The binder covers a largely hydrophobic surface on accessory gene regulator protein C from Marinilactibacillus psychrotolerans, where a helix lies beside the exposed edge of a β-sheet. Binder strand 1 pairs with that edge, while helices 2 and 3 cover the neighbouring side chains. Nothing here comes from a binding experiment: every structure and effect is a prediction.

Target sequence: MRVLGILLDNAIEEADMSRRKEVIIGFVQRNDKLIIEIINHTDKENIPVSKIFRDGYTTKMNKGENRGKGLAIVSNIVKDTPQLALHTRHQSGQFYQILEIWNKL

Starting binder: MSSSSPVEVRFPGGPVDAERLRKAFEEREPERAFARLNLDWSPEELGEALRVMLEALRGIVKGDEELFEEILEELVAAIAKVAELAQ

Modelled complex:
Amino acid sequence: MRVLGILLDNAIEEADMSRRKEVIIGFVQRNDKLIIEIINHTDKENIPVSKIFRDGYTTKMNKGENRGKGLAIVSNIVKDTPQLALHTRHQSGQFYQILEIWNKL
Amino acid sequence: MSSSSPVEVRFPGGPVDAERLRKAFEEREPERAFARLNLDWSPEELGEALRVMLEALRGIVKGDEELFEEILEELVAAIAKVAELAQ
């Protein structure tokens, strides 16, 4: 699943640049959906959650790496895929991506 | 993987996390699993973390082999990426 791969790569790359180097991956099954939580540590204090899905801004978050920017791709896929929802938070030194996969509706 | 504890549900973080998860299960969150990855772990430790995540995931998405395999592929790729970054 491409969305999950992009989210994991982003979390790993960000955590690798941080002091704690930690990623938490969670799975929660509900009746109607699977929830995948991807939490990474980050030393960045003010991540502009509303802007990180823009192509140009994503490049600056990767700090000197010339990688393709997958969060813009994720945003487009989620927008076009009714079975997917994505919730993003930055709180207390952790960056949260919470992916919901509804039971193949 | 199936050889280490086939009848025991293991969760990330060891016995303390498993106990917390049992309480959540009894309180209506029965199908939840978490894995904590430290990117400084050895390839052997990362492989064990993957085994634990897959064991938990199999219990969570039970009966949907296609979804399980899709997630497995991404988890394997993620662990491989972590191992490469640790070099």
């Amino acid at each position: 699943m491409r969305v999950l791969g992009i989210l994991l790569d982003n979390a790993i790359e960000e955590a690798d640049m941080s002091r704690r180097k930690e990623v938490i991956i969670g799975f929660v099954q509900r009746n109607d959906k699977l929830i995948i939580e991807i939490i990474n540590h980050t030393d960045k204090e003010n991540i502009p959650v509303s802007k990180i899905f823009r192509d140009g801004y994503t490049t600056k978050m990767n700090k000197g790496e010339n990688r393709g920017k997958g969060l813009a791709i994720v945003s487009n896929i989620v927008k076009d895929t009714p079975q997917l929802a994505l919730h993003t938070r930055h709180q207390s030194g952790q960056f949260y991506q919470i992916l919901e996969i509804w039971n193949k509706l | 993987m199936s050889s280490s504890s086939p009848v025991e549900v293991r969760f990330p973080g060891g016995p303390v996390d498993a106990e917390r998860l049992r309480k959540a299960f009894e309180e209506r969150e029965p199908e939840r699993a978490f894995a904590r990855l430290n990117l400084d772990w050895s390839p052997e430790e990362l492989g064990e973390a993957l085994r634990v995540m897959l064991e938990a995931l199999r219990g969570i998405v039970k009966g949907d082999e296609e979804l399980f395999e899709e997630i497995l592929e991404e988890l394997v790729a993620a662990i491989a990426k972590v191992a490469e970054l640790a070099q």

Each mutant is compared with the reference, the best design up to that point. Residues belong to the binder unless marked as the target's.

## Mutant 1: Glu31Arg

Loop residue Glu31 touches target Gln29 and shares a backbone hydrogen bond with it. With Glu31Arg, computed binding is essentially unchanged, so the reference stays. Arginine makes the same contacts, as suits a backbone interaction that needs no particular charge.

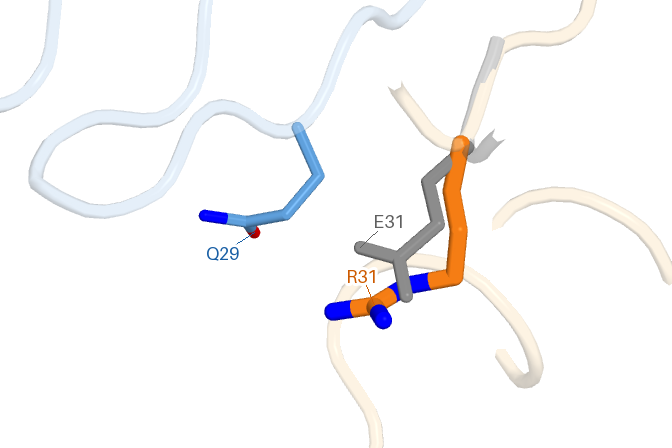
Glu31Arg beside target Gln29, with the old side chain gray, the new one orange and target residues blue. Throughout, dashed lines are the polar contacts of just the one model drawn; the discussion ignores those that don't recur across predictions.

## Mutant 2: Leu39Ala

Leu39, just past strand 1, nestles among target Ile12, Ala15, Asp16 and Lys21, and bonds to that lysine's backbone. Leu39Ala is predicted to impair binding severely and is dropped. No reliable docking emerges, probably because a methyl group cannot fill the space leucine occupies.

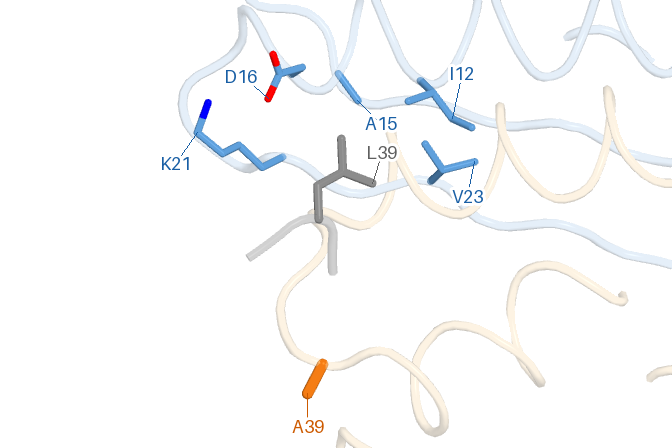
Leu39Ala overlaid on the reference pose, near target Ile12, Ala15, Asp16 and Lys21.

## Mutant 3: Ala35Val

Ala35, midway along strand 1, hydrogen-bonds to the backbone of target Ile25. Computed binding goes up with Ala35Val, which becomes the reference. Valine keeps that bond and adds no contact, but β-branched residues favor strands, so it may steady the pairing.

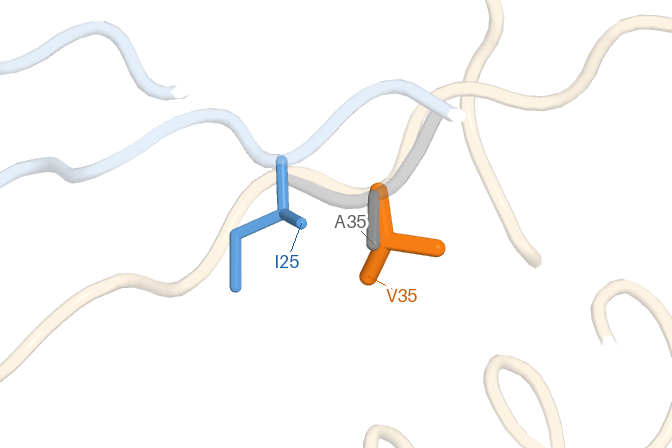
Ala35Val beside target Ile25.

## Mutant 4: Leu37Arg

Leu37 pairs with target Val23 through the backbone. The Leu37Arg mutant is a far poorer predicted binder and is discarded. Its placement becomes uncertain. Arginine could make the same backbone bond, so the likelier problem is a long, charged side chain where a compact hydrophobic one fits.

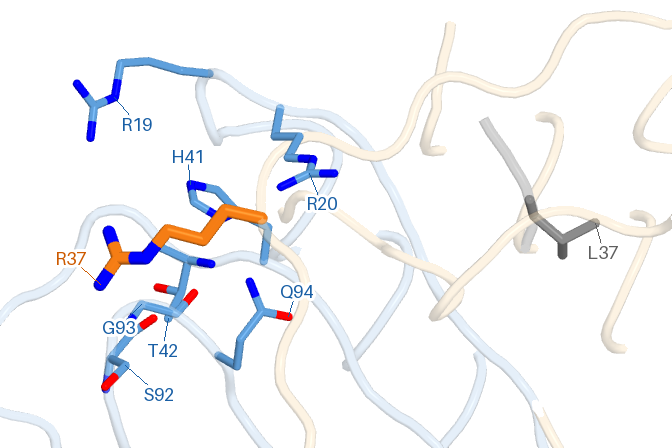
Leu37Arg overlaid on the reference pose, with target Arg19, Arg20, His41 and Gln94 among the residues drawn.

## Mutant 5: Phe34Arg + Met53Leu + Glu74Pro

Phe34 lies over target Ile24 and Gly26, and Met53 in helix 2 grazes target Ile25. Glu74 in helix 3 touches target Met1, Leu4 and Gly5, hydrogen-bonding to the methionine's backbone. Predicted binding hardly moves, and the reference holds.

In a shifted pose, Arg34 adds a salt bridge to target Glu37 and Leu53 settles against target Ile25, while Pro74 retains only target Leu4. Gains and losses may cancel.

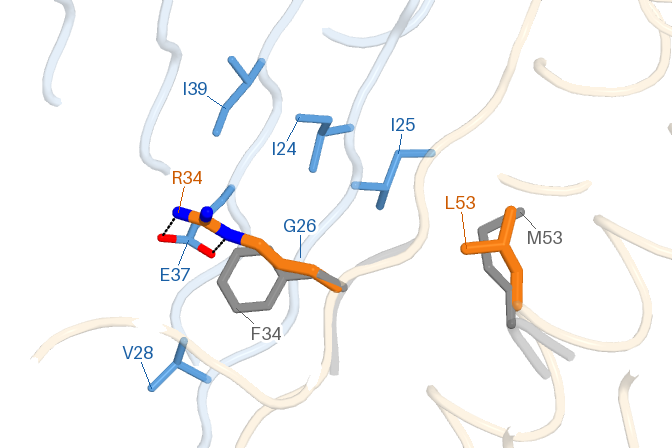
Phe34Arg and Met53Leu near target Ile24, Ile25, Gly26 and Glu37.

## Mutant 6: Glu26Phe + Arg36Phe + Leu57Arg

Glu26 makes no lasting target contact, Arg36 lies on target Ile24 and forms a salt bridge with target Glu22, and Leu57 rests against target Phe27. The combination is expected to reduce affinity sharply and is rejected. No dependable complex is found. Burying a charge at position 57 is a plausible cause, though that swap is not isolated.

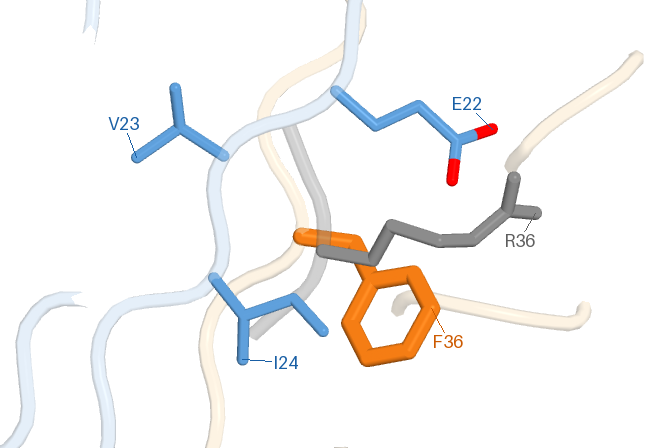
Arg36Phe near target Glu22, Val23 and Ile24.

## Mutant 7: Arg36Phe

Here only Arg36 changes, the partner of target Glu22 and Ile24. Predicted binding stays level, as does the reference. Phenylalanine keeps the Ile24 contact without the salt bridge, which therefore seems dispensable. This swap alone cannot explain mutant 6.

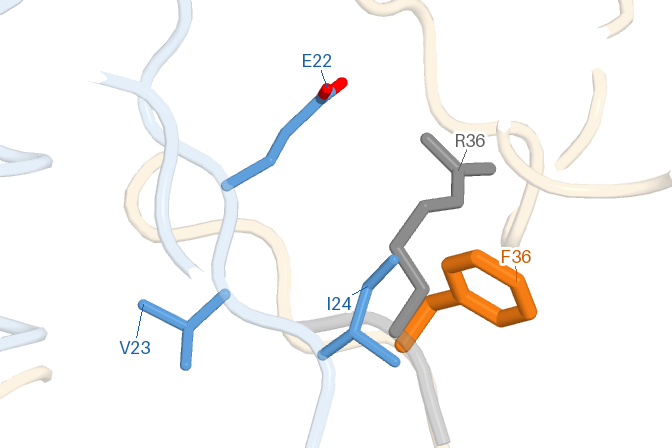
Arg36Phe beside target Glu22 and Ile24.

## Mutant 8: Ala33Gly + Phe34Leu + Leu85Arg

Ala33 pairs with the backbone of target Phe27, Phe34 covers target Ile24 and Gly26, and Leu85 touches target Asp16. Computed binding is about the same, and none of the swaps is kept.

Gly33 preserves the pairing, and Leu34 reaches only target Ile24. Arg85 forms a salt bridge with target Asp16 but also approaches target Lys21, whose like charge may offset the gain.

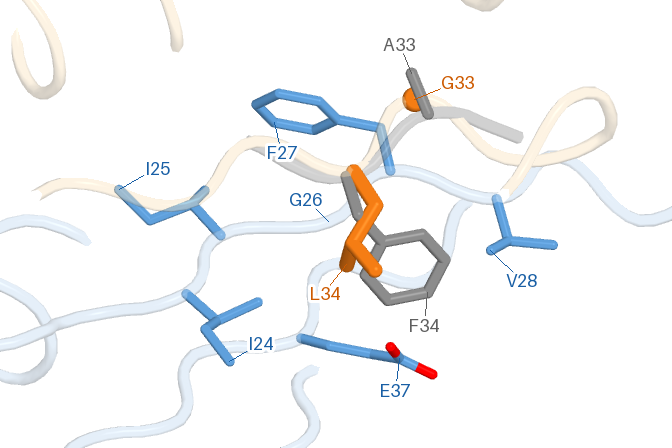
Phe34Leu and Ala33Gly near target Ile24, Gly26 and Phe27.

## Mutant 9: Arg20Val + Glu26His + Glu27Phe

All three positions are in helix 1, with no persistent target contact. The mutant is neither a better nor a poorer predicted binder, so the reference stands. The new side chains also stay clear of the target, which probably explains the tolerance.

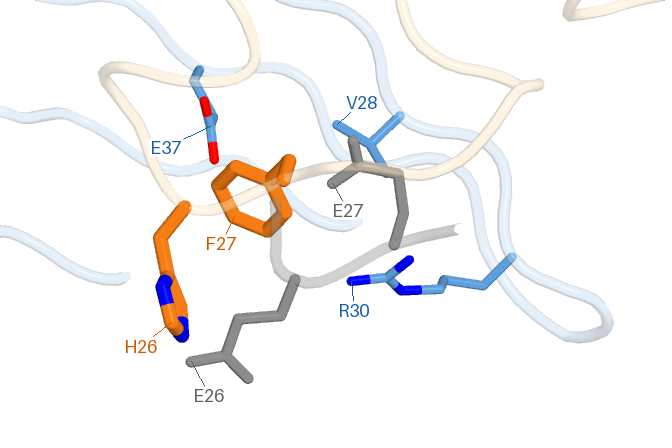
Glu27Phe and Glu26His, with the old binder overlaid on the new pose, and target Val28, Arg30 and Glu37.

## Mutant 10: Glu74Asp

Glu74 meets target Met1, Leu4 and Gly5 at the start of the target helix. Shortening it to aspartate leaves computed binding much as it was, and the swap is not adopted. Asp74 keeps these contacts and the hydrogen bond to the target Met1 backbone, so either carboxylate seems to serve.

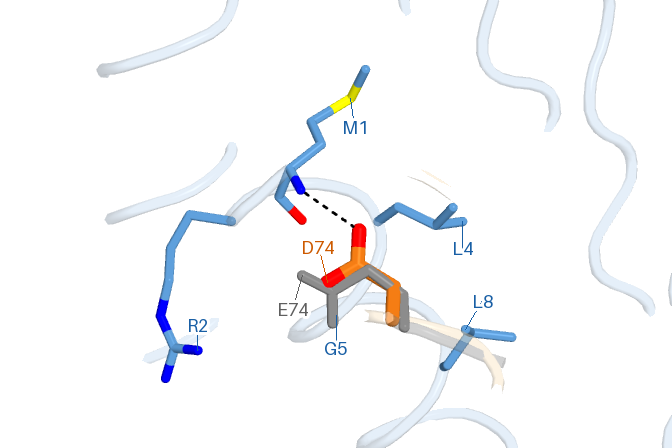
Glu74Asp near target Met1, Leu4 and Gly5.

## Mutant 11: Leu39Asp

Leu39 again occupies the pocket lined by target Ile12, Ala15, Asp16 and Lys21. Predicted binding is weaker with aspartate, which is set aside. Asp39 holds no lasting contact. Like alanine, it probably lacks the hydrophobic bulk required, and target Asp16 may also repel it.

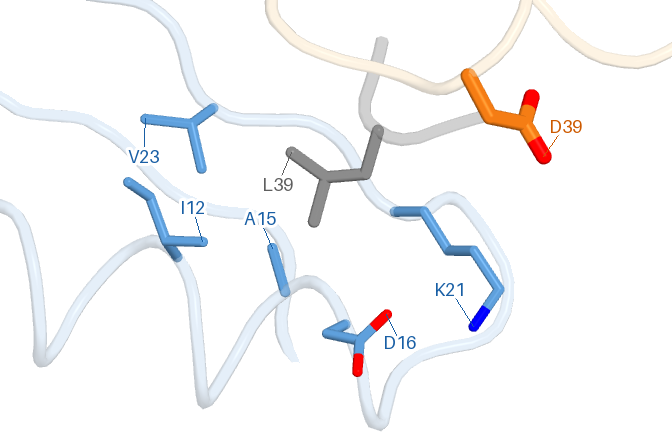
Leu39Asp near target Ile12, Ala15, Asp16 and Lys21.

## Mutant 12: Glu31Arg + Phe34Arg + Ile60Val

Glu31 contacts target Gln29, Phe34 covers target Ile24 and Gly26, and Ile60 in helix 2 touches target Phe27 and Gln29. Together the swaps are predicted to improve binding, and all three enter the reference.

Each position keeps its partners, and Arg34 adds a salt bridge to target Glu37. That bridge may help, but it also appears in mutant 5 without a net gain, so no single swap earns the credit.

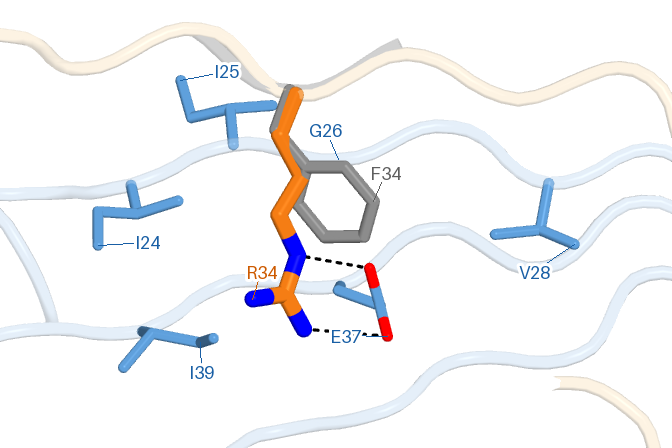
Phe34Arg near target Ile24, Gly26 and Glu37.

## Mutant 13: Ala33Ser + Arg34Gln + Met53Leu

Ala33 pairs with target Phe27, Arg34 touches target Ile24 and Gly26 while bridging to target Glu37, and Met53 meets target Ile25. Predicted binding is stronger, making this the new reference.

Ser33 keeps the backbone bond, and Leu53 stays against target Ile25. Gln34 hydrogen-bonds to target Glu37, while Arg32 now supplies the salt bridge. Ala56 also reaches target Phe27. The benefit may come from this collective adjustment.

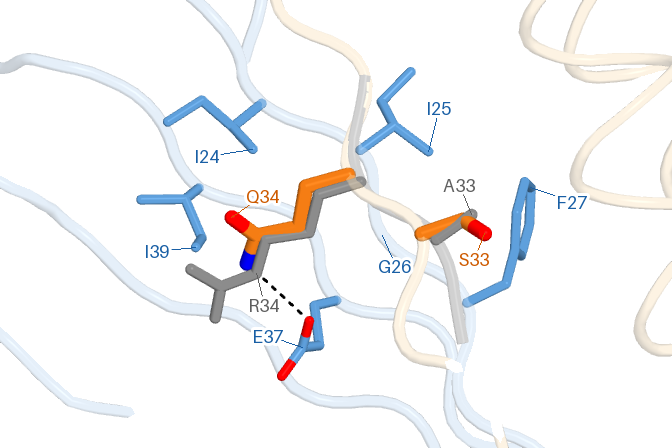
Arg34Gln and Ala33Ser near target Ile24, Phe27 and Glu37.

## Mutant 14: Ala80Glu

Ala80 sits in helix 3 without a regular target partner. Ala80Glu has no appreciable effect on computed binding and is not carried forward. Glutamate finds no partner either, presumably because it faces solvent.

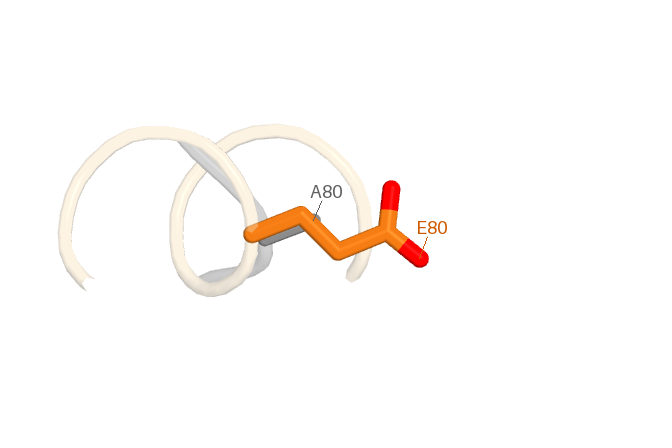
Ala80Glu, with no target residue close enough to draw.

## Mutant 15: Ser33Ala + Gln34Arg + Asn38Pro

Ser33 pairs with target Phe27, Gln34 contacts target Ile24 and Glu37, and Asn38 brushes target Lys21. Computed binding goes down steeply, so the reference is retained.

Arg34 takes back the salt bridge to target Glu37 from Arg32, and Pro38 only skims target Lys21 and Glu22. Since Ala33 and Arg34 both belong to the previous reference, suspicion falls on proline, which may distort the strand between Leu37 and Leu39.

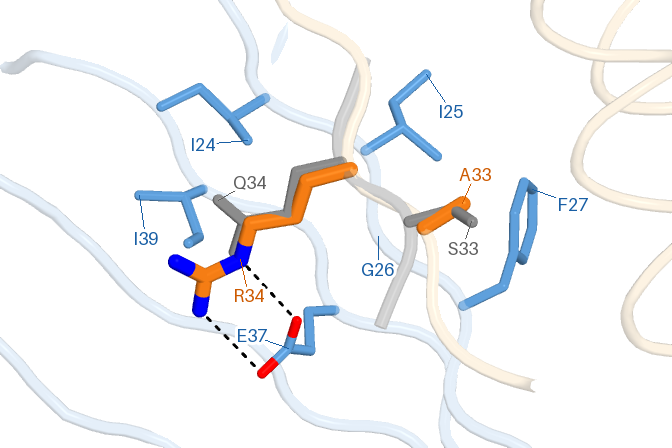
Gln34Arg and Ser33Ala near target Ile24, Gly26, Phe27 and Glu37.

## Mutant 16: Ser3Ile + Glu29Asp + Leu37Tyr

Ser3 is clear of the target, Glu29 lightly touches target Arg30, and Leu37 pairs with target Val23. This set is expected to reduce affinity greatly and is dropped.

Ile3 and Asp29 make no lasting contacts, while Tyr37 keeps the backbone bond and adds contact with target Ile25. The contacts do not explain the loss. Tyrosine may be too bulky, as arginine may be, but it is not tested alone.

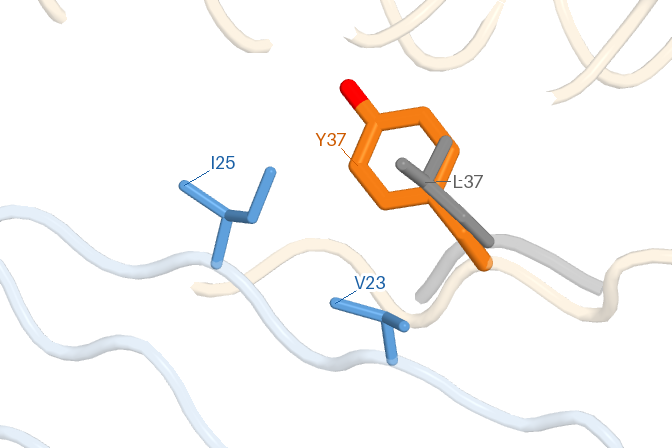
Leu37Tyr beside target Val23 and Ile25.

## Mutant 17: Ser33Ala + Val60Ile + Glu74Pro

Ser33 pairs with target Phe27, Val60 touches target Phe27, Gln29 and Leu34, and Glu74 meets target Met1, Leu4 and Gly5. The result is a poorer predicted binder, leaving the reference in place.

Ala33 keeps the pairing, but Ile60 loses target Leu34 and Pro74 touches only target Leu4. Ala56 and Leu75 also let go of target Phe27, suggesting a looser fit overall.

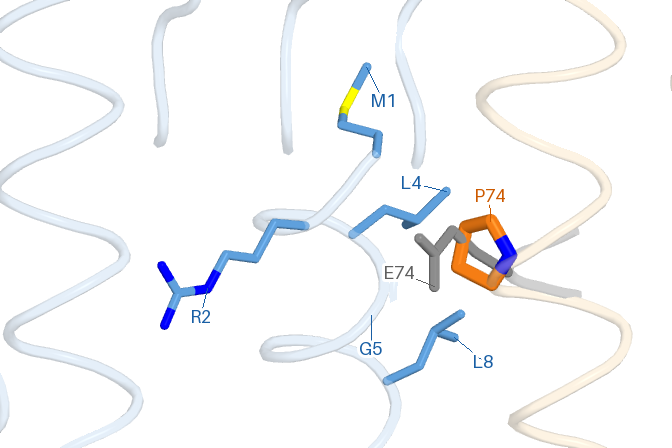
Glu74Pro near target Met1, Leu4 and Gly5.

## Mutant 18: Ser33Ala + Gln34Tyr + Glu74Pro

Ser33 and Glu74 start with the contacts just described, and Gln34 touches target Ile24 and hydrogen-bonds to target Glu37. These swaps are predicted to impair binding and are not kept.

Tyr34 retains the hydrogen bond but trades target Ile24 for Gly26 and Val28, and Arg32 loses its salt bridge. Pro74 again gives up target Met1 and Gly5. Ala33 and Pro74 are shared with mutant 17, so either may contribute, although mutant 5 carries both without a net loss.

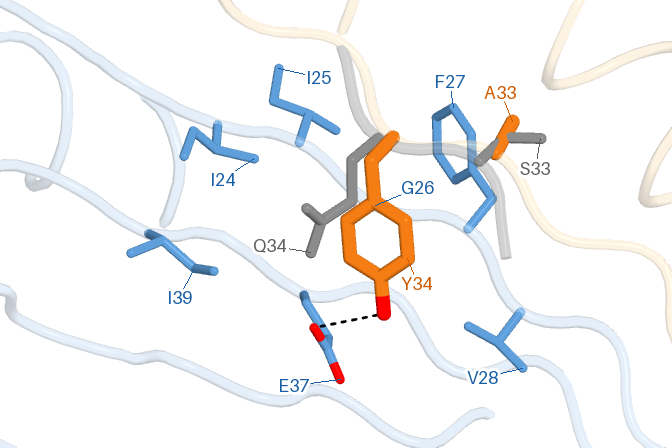
Gln34Tyr and Ser33Ala near target Gly26, Phe27, Val28 and Glu37.

## The overall best

Mutant 13 is the best design, carrying Glu31Arg + Ala33Ser + Phe34Gln + Ala35Val + Met53Leu + Ile60Val relative to the start. Its predicted binding is far stronger than the starting binder's, and its interface is modelled with confidence.

Final binder: MSSSSPVEVRFPGGPVDAERLRKAFEEREPRRSQVRLNLDWSPEELGEALRVLLEALRGVVKGDEELFEEILEELVAAIAKVAELAQ

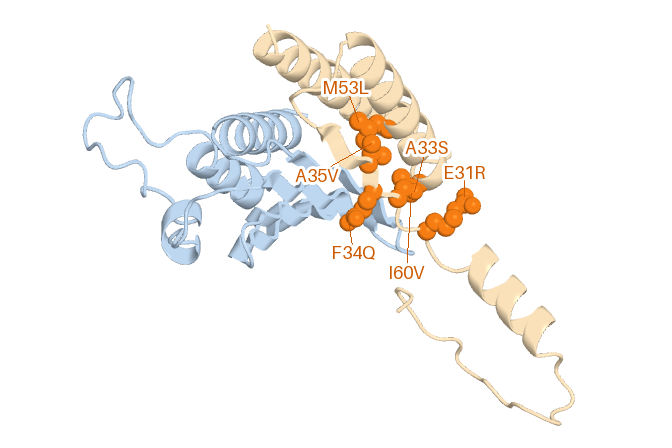
The final complex, with the target pale blue, the binder pale orange and side chains that differ from the start as orange spheres.

## What this target wants

The predictions favor a regular strand whose positions 33, 35 and 37 pair with target Phe27, Ile25 and Val23. Valine suits 35, a small residue suits 33, and leucine is preferred at 37 and in the pocket at 39. Position 34 accepts several side chains, with the best design using glutamine and Arg32 to engage target Glu37.

Hydrophobic residues at 53, 56, 57, 60 and 75 cover target Ile25 and Phe27. Along the target helix, the favored design places Ile71, Ala78 and Val82 against target Leu4, Leu8 and Ile12, with a carboxylate at 74 and Lys81 opposite target Glu13. Several of these positions are never varied.

The predictions argue most clearly against alanine or aspartate at 39 and arginine at 37. Tyrosine at 37, arginine at 57 and proline at 38 or 74 are also suspect, though seen only in combinations.